Edits to a minibinder against a Saprospiraceae hydrogenase maturation protease

The surface that this 66-residue minibinder covered on the hydrogenase maturation protease of a Saprospiraceae bacterium combined a hydrophobic patch, formed by helical side chains, with an adjoining loop of acidic, aromatic and hydroxyl-bearing residues. All structures and outcomes described here came from a structure prediction model, and none was tested experimentally.

Target sequence: MQDINNESTIVIGIGNCGRSDDGLGWALAEHIEESGRFKGDVQLRYQLQVEDAELISHYDQVVFIDAFAAQVENGYRTEKVVASDDFSFSTHEVAPEAIMYLCQNLYKVKPRASILLIGGKSWDMKIGLSPYAKANLRKAIAYFNEVMTEKVYLVNK

Starting binder sequence: RRRSTEAGRRFFRMALNLGRRVAEAFVAAGRDLVTDAYIARNYPGFTPEETDFIVRITRLFIRLMQ

The two are predicted to dock like this:
């Protein structure tokens, strides 16, 4: 992820705050918006839908934020999202790779796409992040701020 | 969510092709309102969720063609 702090970048937090650590994507996205430091747009989604391809087609870059059930050394990881029809969706979920495929094949644009995955371990039907998820969220916040700050620092205030 | 099933990939590709074809027909007829009922009636054999996905794809194509 680079050069993300601009008006042509959209952040999409994915999740369900009613299912413990499945609220991580929303938590980071809301933090980014509330900080007032991000120049791009922020959206929240329970799950991606095909209409999001139209929304994303207006941006040069999209950063998806989601929870995942894997343990990683730093509590989060980033991955490039490559457009693919080889990734399927459930009958009512659409994967980020499929959304990017729609951008390319319907709207003829290729936004740069990344996903930031934050490690969770609790998926119970309750509000609130586990201590594990909170620690990982703090690391993801620090990372996102570093990427934004590197751009601001280099501009020579 | 990393890998699709073969059935899921076939549905995704079919839904794109069907949505484009239905959208072409609607635009040619001067119609822009495709519904779940229309798709369920004319293309039976899908679950309600699959029908809704096809309708949403078709609506995207209609917007593009206008």
């Amino acid at each position: 992820m680079q050069d993300i702090n601009n008006e042509s970048t959209i952040v999409i937090g994915i999740g369900n705050c009613g299912r413990s650590d499945d609220g991580l994507g929303w938590a980071l996205a809301e933090h980014i918006e509330e900080s007032g430091r991000f120049k791009g747009d922020v959206q929240l989604r329970y799950q991606l839908q095909v209409e999001d391809a139209e929304l994303i087609s207006h941006y040069d870059q999209v950063v998806f934020i989601d929870a995942f059930a894997a343990q990683v050394e730093n509590g989060y990881r980033t991955e490039k999202v490559v457009a693919s029809d080889d990734f399927s969706f459930s009958t009512h979920e659409v994967a980020p790779e499929a959304i990017m495929y729609l951008c390319q094949n319907l709207y003829k644009v290729k936004p740069r796409a990344s996903i930031l995955l934050i490690g969770g371990k609790s998926w119970d039907m309750k509000i609130g992040l586990s201590p594990y998820a909170k620690a990982n969220l703090r690391k993801a916040i620090a990372y996102f701020n570093e990427v934004m700050t590197e751009k601001v620092y280099l501009v020579n205030k | 969510r990393r890998r699709s099933t073969e059935a899921g990939r076939r549905f995704f590709r079919m839904a794109l092709n069907l949505g484009r074809r239905v959208a072409e027909a609607f635009v040619a007829a001067g119609r822009d309102l495709v519904t779940d009922a229309y798709i369920a009636r004319n293309y039976p054999g899908f679950t309600p969720e699959e029908t809704d996905f096809i309708v949403r794809i078709t609506r995207l194509f209609i917007r593009l063609m206008q």

In the starting complex, binder helices 1 and 3 lay across target V50, F89, Y101, L102 and L106. Binder arginines paired with target D85 and D86 in the loop and with the helical E51 and E54, while the binder's N-terminal segment touched the target loop. Each step was made on the running best, initially the starting design, and compared with it.

Step 1. E49T left predicted binding about the same. In helix 3, binder E49 had only grazed target T91 and H92, whereas the shorter, uncharged threonine rested against H92. The carboxylate had formed no salt bridge with the target, which may explain why its removal mattered little. The edit was not kept.

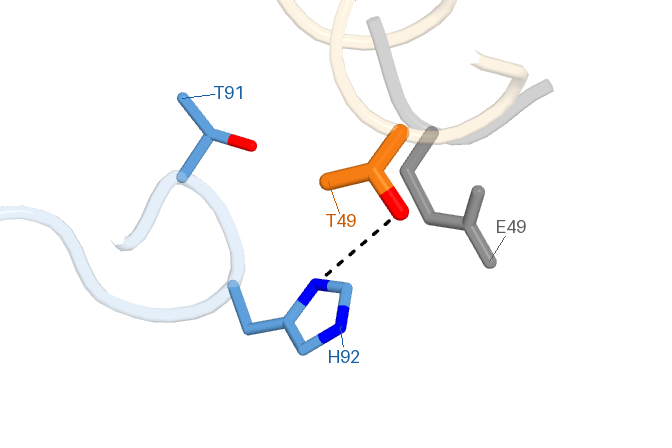
Binder edit E49T near target T91 and H92, with the old side chain in gray, the new one in orange and target residues in blue. Only one of the repeated predictions is pictured each time, with dashes for its possible hydrogen bonds; the text follows the consensus of the predictions, so the two can differ.

Step 2. F11V was predicted to impair binding and was discarded. Neither phenylalanine nor valine at this helix 1 position touched the target consistently, so the contacts did not explain the loss. Valine is smaller and less suited to a helix, and it may have supported the binder's own structure less well.

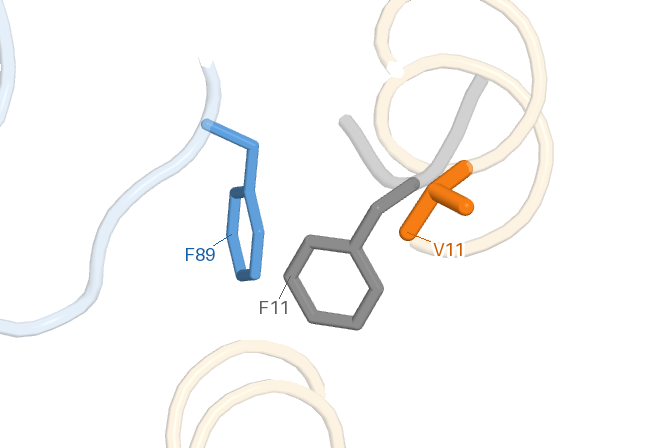
Binder edit F11V, shown with target F89.

Step 3. With S4A, computed binding was essentially unchanged. Binder S4, in the N-terminal loop, had hydrogen-bonded to the backbone of target D86 and lain against F87 and S88. Alanine lost the bond but fitted against D86 and F87, suggesting that a small side chain could serve without a hydroxyl. Serine was retained.

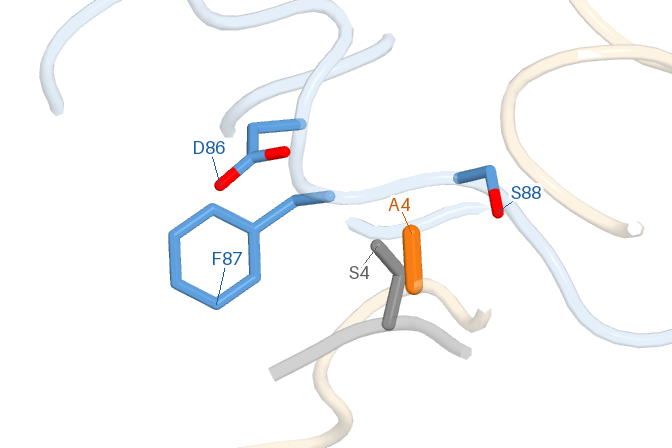
Binder edit S4A beside target D86, F87 and S88.

Step 4. F12D made predicted binding far weaker. From helix 1, the ring of binder F12 had nestled among target F89, A98, Y101 and L102, and also touched D85. The variant could not be placed reliably on the target, so its contacts were unknown. Aspartate presumably failed because it replaced a broad hydrophobic surface with a charge that is costly to bury, especially beside another carboxylate. The edit was rejected.

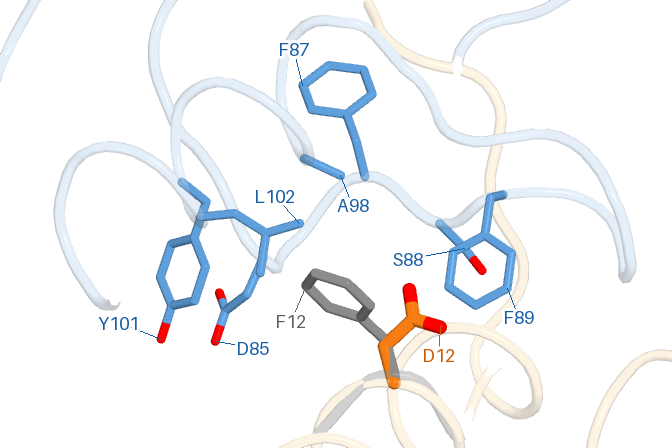
Binder edit F12D, with the variant laid onto the earlier design's pose, among target residues including D85, F89, A98, Y101 and L102.

Step 5. The predicted effect of R63K was neutral. Binder R63, near the end of helix 3, had formed a salt bridge with target E54. Lysine preserved the positive charge and the bridge, and also lay against the glutamate, consistent with a conservative exchange. The running best did not change.

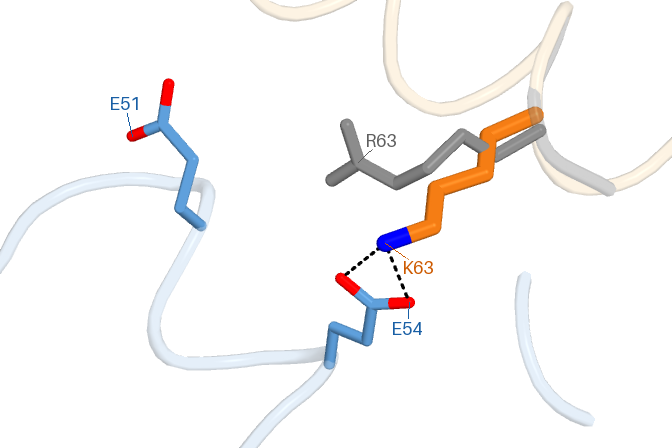
Binder edit R63K near target E51 and E54.

Step 6. R56W sent computed binding sharply down and was not kept. Binder R56, in helix 3, had hydrogen-bonded to target Q49 and formed a salt bridge with E51. No dependable binding arrangement emerged for the variant. A rigid, neutral indole cannot pair with a carboxylate as arginine does, and it probably fitted this polar margin poorly.

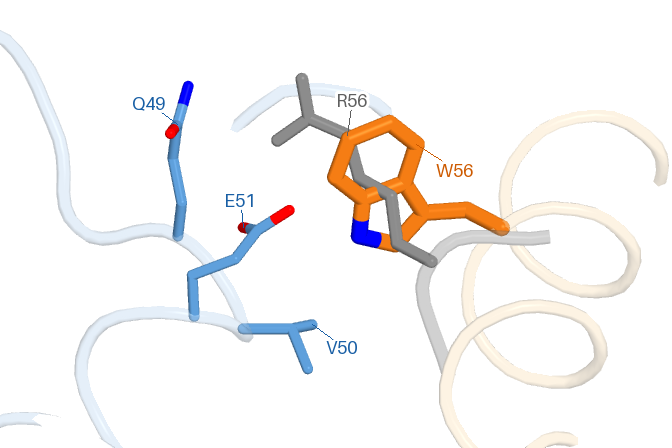
Binder edit R56W with target Q49, V50 and E51.

Step 7. Predicted binding was weaker with L60R. Binder L60, one helical turn beyond R56, had sat against target V50, E51 and L106. The position of the variant on the target was uncertain. Although target E51 offered a possible partner for arginine, the result suggested that covering V50 and L106 with a nonpolar side chain mattered more. Leucine stayed.

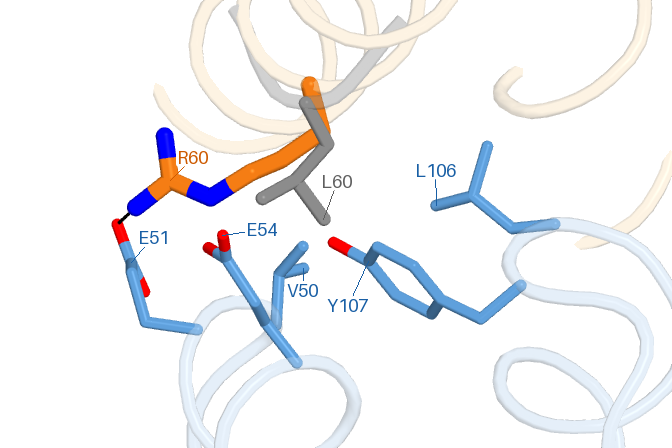
Binder edit L60R among target V50, E51, E54, L106 and Y107.

Step 8. R63P made no appreciable difference to predicted binding. The salt bridge to target E54 disappeared, and proline made no lasting contact in its place. Together with step 5, this suggested that the bridge was dispensable. Proline usually disrupts helices, but may have been tolerated so close to the binder's C terminus. The starting design remained the running best.

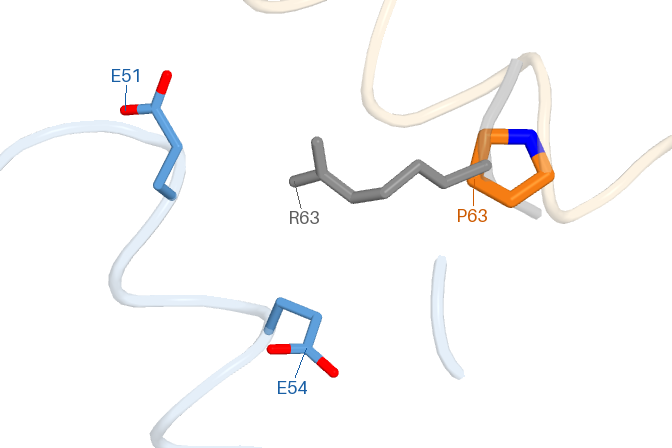
Binder edit R63P near target E51 and E54.

Step 9. F53L/V55A/L64A was predicted to improve binding greatly and became the running best. All three edits made helix 3 side chains smaller. Binder F53 had lain against target V50 and F89, whereas L53 met S90 and T91 in the target loop. Position 55 had no consistent target contact before or after, and A64 kept the contact of L64 with target Y107 but not that with L106. Elsewhere, binder R1 settled against target F87 and E97, and binder R2 gained a main-chain hydrogen bond with target S88. A less bulky helix may have let the binder seat better along the loop, although no single edit could be credited.

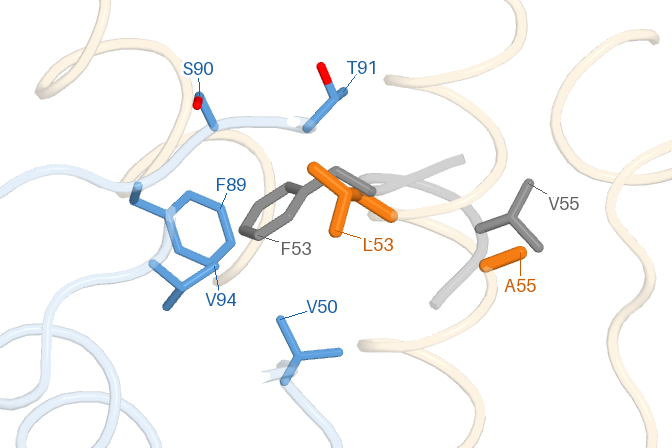
Binder edits F53L/V55A with target V50, F89, S90, T91 and V94.

Step 10. R2Y/E49A/L53R had a strongly negative predicted effect. Binder Y2 kept the main-chain pairing with target S88 but lacked the salt bridge that R2 had made with E93. Binder A49 touched target T91, as the glutamate had. Binder R53 stretched over target V50 and F89 and hydrogen-bonded to the backbone of S90 and T91, while binder R1 lost its packing against target F87 and E97. The new bonds may not have repaid the cost of placing a charge on hydrophobic surface and loosening the N terminus. None of the edits was carried forward.

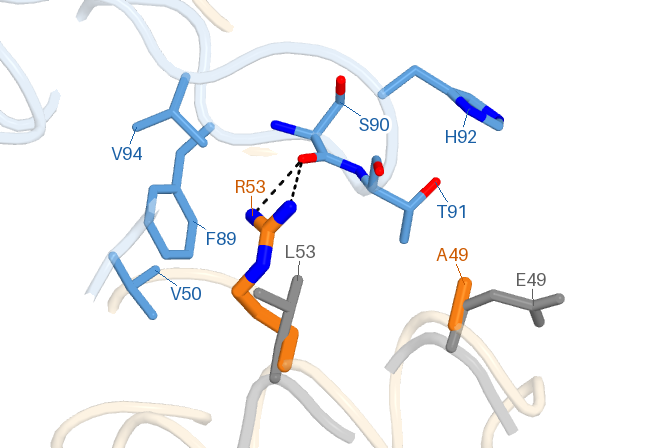
Binder edits E49A/L53R with target residues including V50, F89, S90 and T91.

Step 11. Computed binding went down with S4R/L53V/F61L. Binder S4 had been hydrogen-bonded to the backbone of target D86 and F87, but arginine merely brushed F87. Binder V53 touched target F89 instead of S90 and T91, and L61 preserved the contact with target L106. The binder shifted: its R1 lost target E79, F87 and P96, while its R10 and R13 gained contacts with target D85 and its L16 with N105. Poorer anchoring of the N terminus was a plausible cause, though the edits were not separated. The set was discarded.

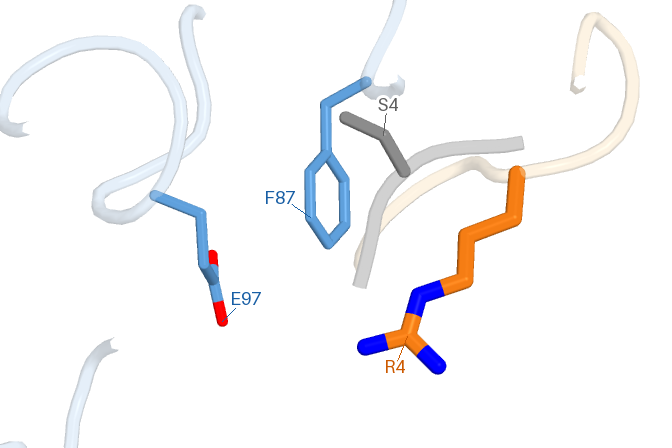
Binder edit S4R near target F87 and E97, with the old binder laid onto the new pose.

Step 12. L33E gave stronger predicted binding and joined F53L/V55A/L64A in the running best. Position 33 lay in a binder loop, where neither residue engaged the target. At the interface, binder R2 lost its salt bridge with target E93, so the contacts did not account for the gain. Glutamate may simply have suited this loop better than leucine if the position faced solvent.

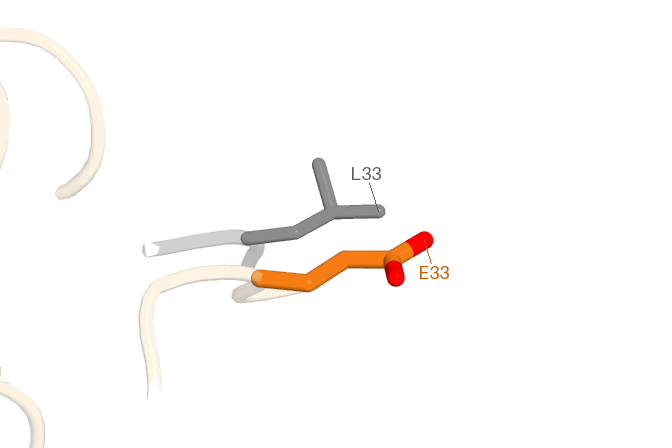
Binder edit L33E, with no target residue close enough to be drawn.

Step 13. M14I/A25G/I57L was predicted to impair binding. Binder positions 14 and 25, both in helix 1, had no persistent target contact in either design. In helix 3, binder I57 had touched target F89, whereas leucine met V50 and L102, and binder L16 lost its own contact with L102. Either this rearranged hydrophobic packing or the lower helix propensity of isoleucine and glycine in helix 1 could have contributed. The edits were dropped.

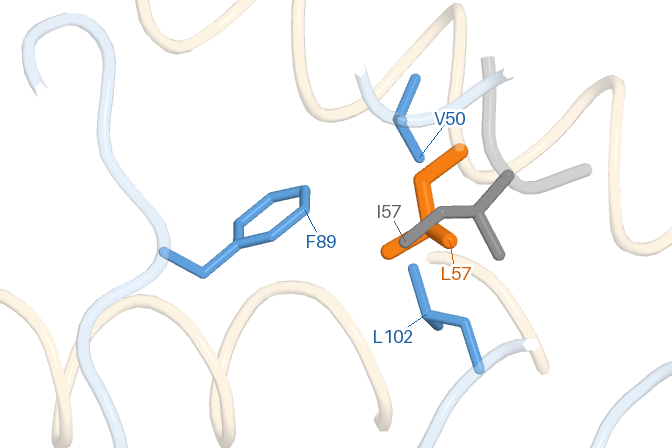
Binder edit I57L among target V50, F89 and L102.

Step 14. For M14I/L16F/I57L, the predicted effect was negative. In helix 1, binder F16 touched the same target residues as L16, namely Y101, L102 and N105, and I14 again stayed out of the interface. Binder L57 exchanged target F89 for L102. Nearby, binder L53 gained target V50, and target L106 gained binder A64 but lost L60. The packing seemed to have been redistributed without benefit, and the running best stood.

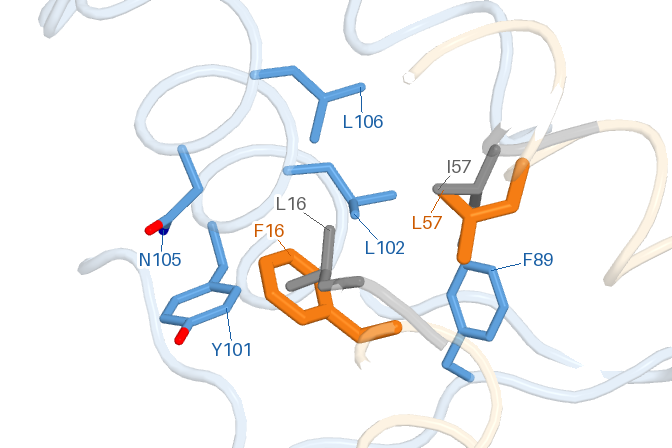
Binder edits L16F/I57L with target F89, Y101, L102, N105 and L106.

Step 15. With L16F/A25G/I57L, predicted binding was much weaker. Binder F16 kept the partners of L16, G25 remained outside the interface, and L57 once more met target L102 instead of F89. Binder R2 took over contacts with target E79, P96 and E97 from R1. Steps 13 to 15 all shared I57L and the loss of its F89 contact, making that edit a reasonable suspect, but it was not tested alone. The contacts did not clearly explain why this loss was larger. The variant was rejected.

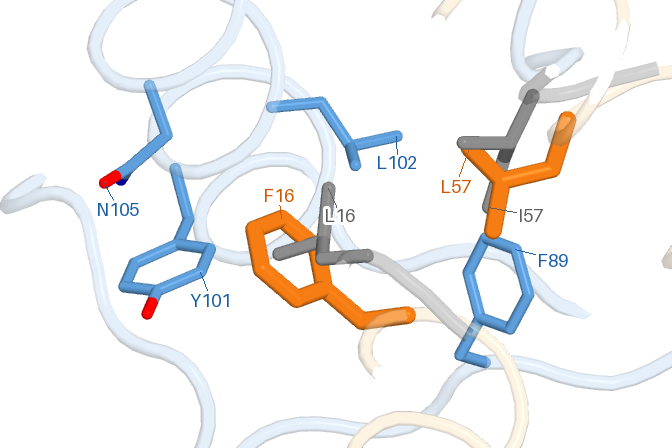
Binder edits L16F/I57L with target F89, Y101, L102 and N105.

Step 16. A15M/L16F/A25G left computed binding roughly level. In helix 1, binder M15 reached target F89, which the shorter alanine had not engaged. Binder F16 again lay against target Y101, L102 and N105, and G25 had no regular partner. Binder L53 and I57 gained target V50, while binder F11 replaced L53 against target S90. Comparison with step 15 added to the suspicion of I57L, although the new methionine contact might instead have offset a cost of L16F/A25G. The edits were not adopted.

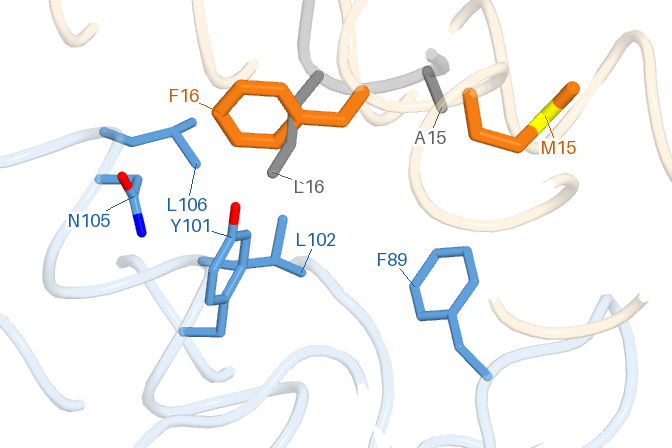
Binder edits A15M/L16F with target F89, Y101, L102, N105 and L106.

Step 17. S4H brought computed binding steeply down and was not kept. Histidine spread along target D86 to F89 and hydrogen-bonded to the backbone of F87, S88 and F89. However, the main-chain pairing of binder S4 with target D86 was lost, as were a hydrogen bond from binder R2 to target S88 and the contact of binder F11 with target F89. Read alongside steps 3 and 11, this suggested that a bulky residue here disturbed the close fit between the chains, even when it made additional contacts.

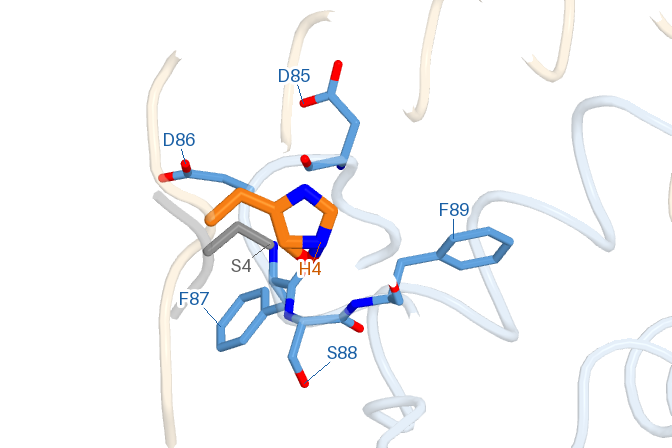
Binder edit S4H along target D85, D86, F87, S88 and F89.

The best design overall was that of step 12, which carried L33E/F53L/V55A/L64A. Its predicted binding was far stronger than that of the starting design, and its interface was modelled with confidence.

Final binder sequence: RRRSTEAGRRFFRMALNLGRRVAEAFVAAGRDEVTDAYIARNYPGFTPEETDLIARITRLFIRAMQ

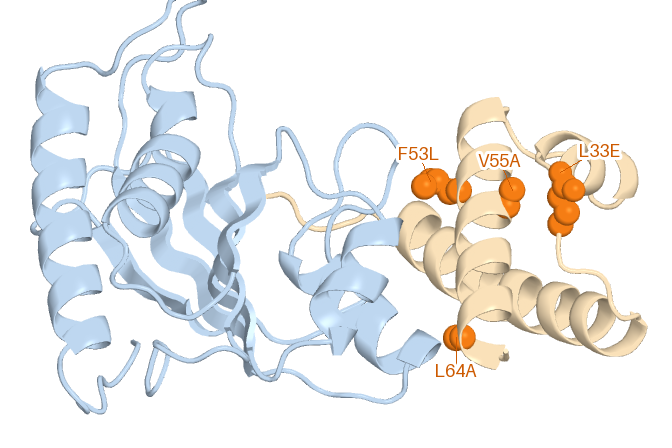
The whole final complex, with the target in pale blue, the binder in pale orange and the side chains changed by L33E/F53L/V55A/L64A as orange spheres.

Taken together, the predictions favored a hydrophobic center bordered by positive charge. The center relied on aromatic binder F12 among target F89, A98, Y101 and L102, and on aliphatic binder L60 against target V50 and L106. Binder L16, I57 and F61 completed this surface, and leucine at position 53 was favored in combination with alanines at 55 and 64. At the border, binder R56 appeared important for engaging target Q49 and E51, whereas binder E49 and R63 tolerated replacement. Binder R1, R3, R9 and R13 also paired with target carboxylates, but were never edited.

The predictions further favored an N-terminal segment whose backbone paired with target D86 and S88, with a small residue such as serine at binder position 4. They preferred phenylalanine to valine at binder position 11 and, away from the interface, glutamate to leucine at 33. The binder changes they argued against were aspartate at 12, arginine at 60, tryptophan at 56 and bulk at 4, along with arginine at 53 and leucine at 57, for which the evidence came only from combined edits.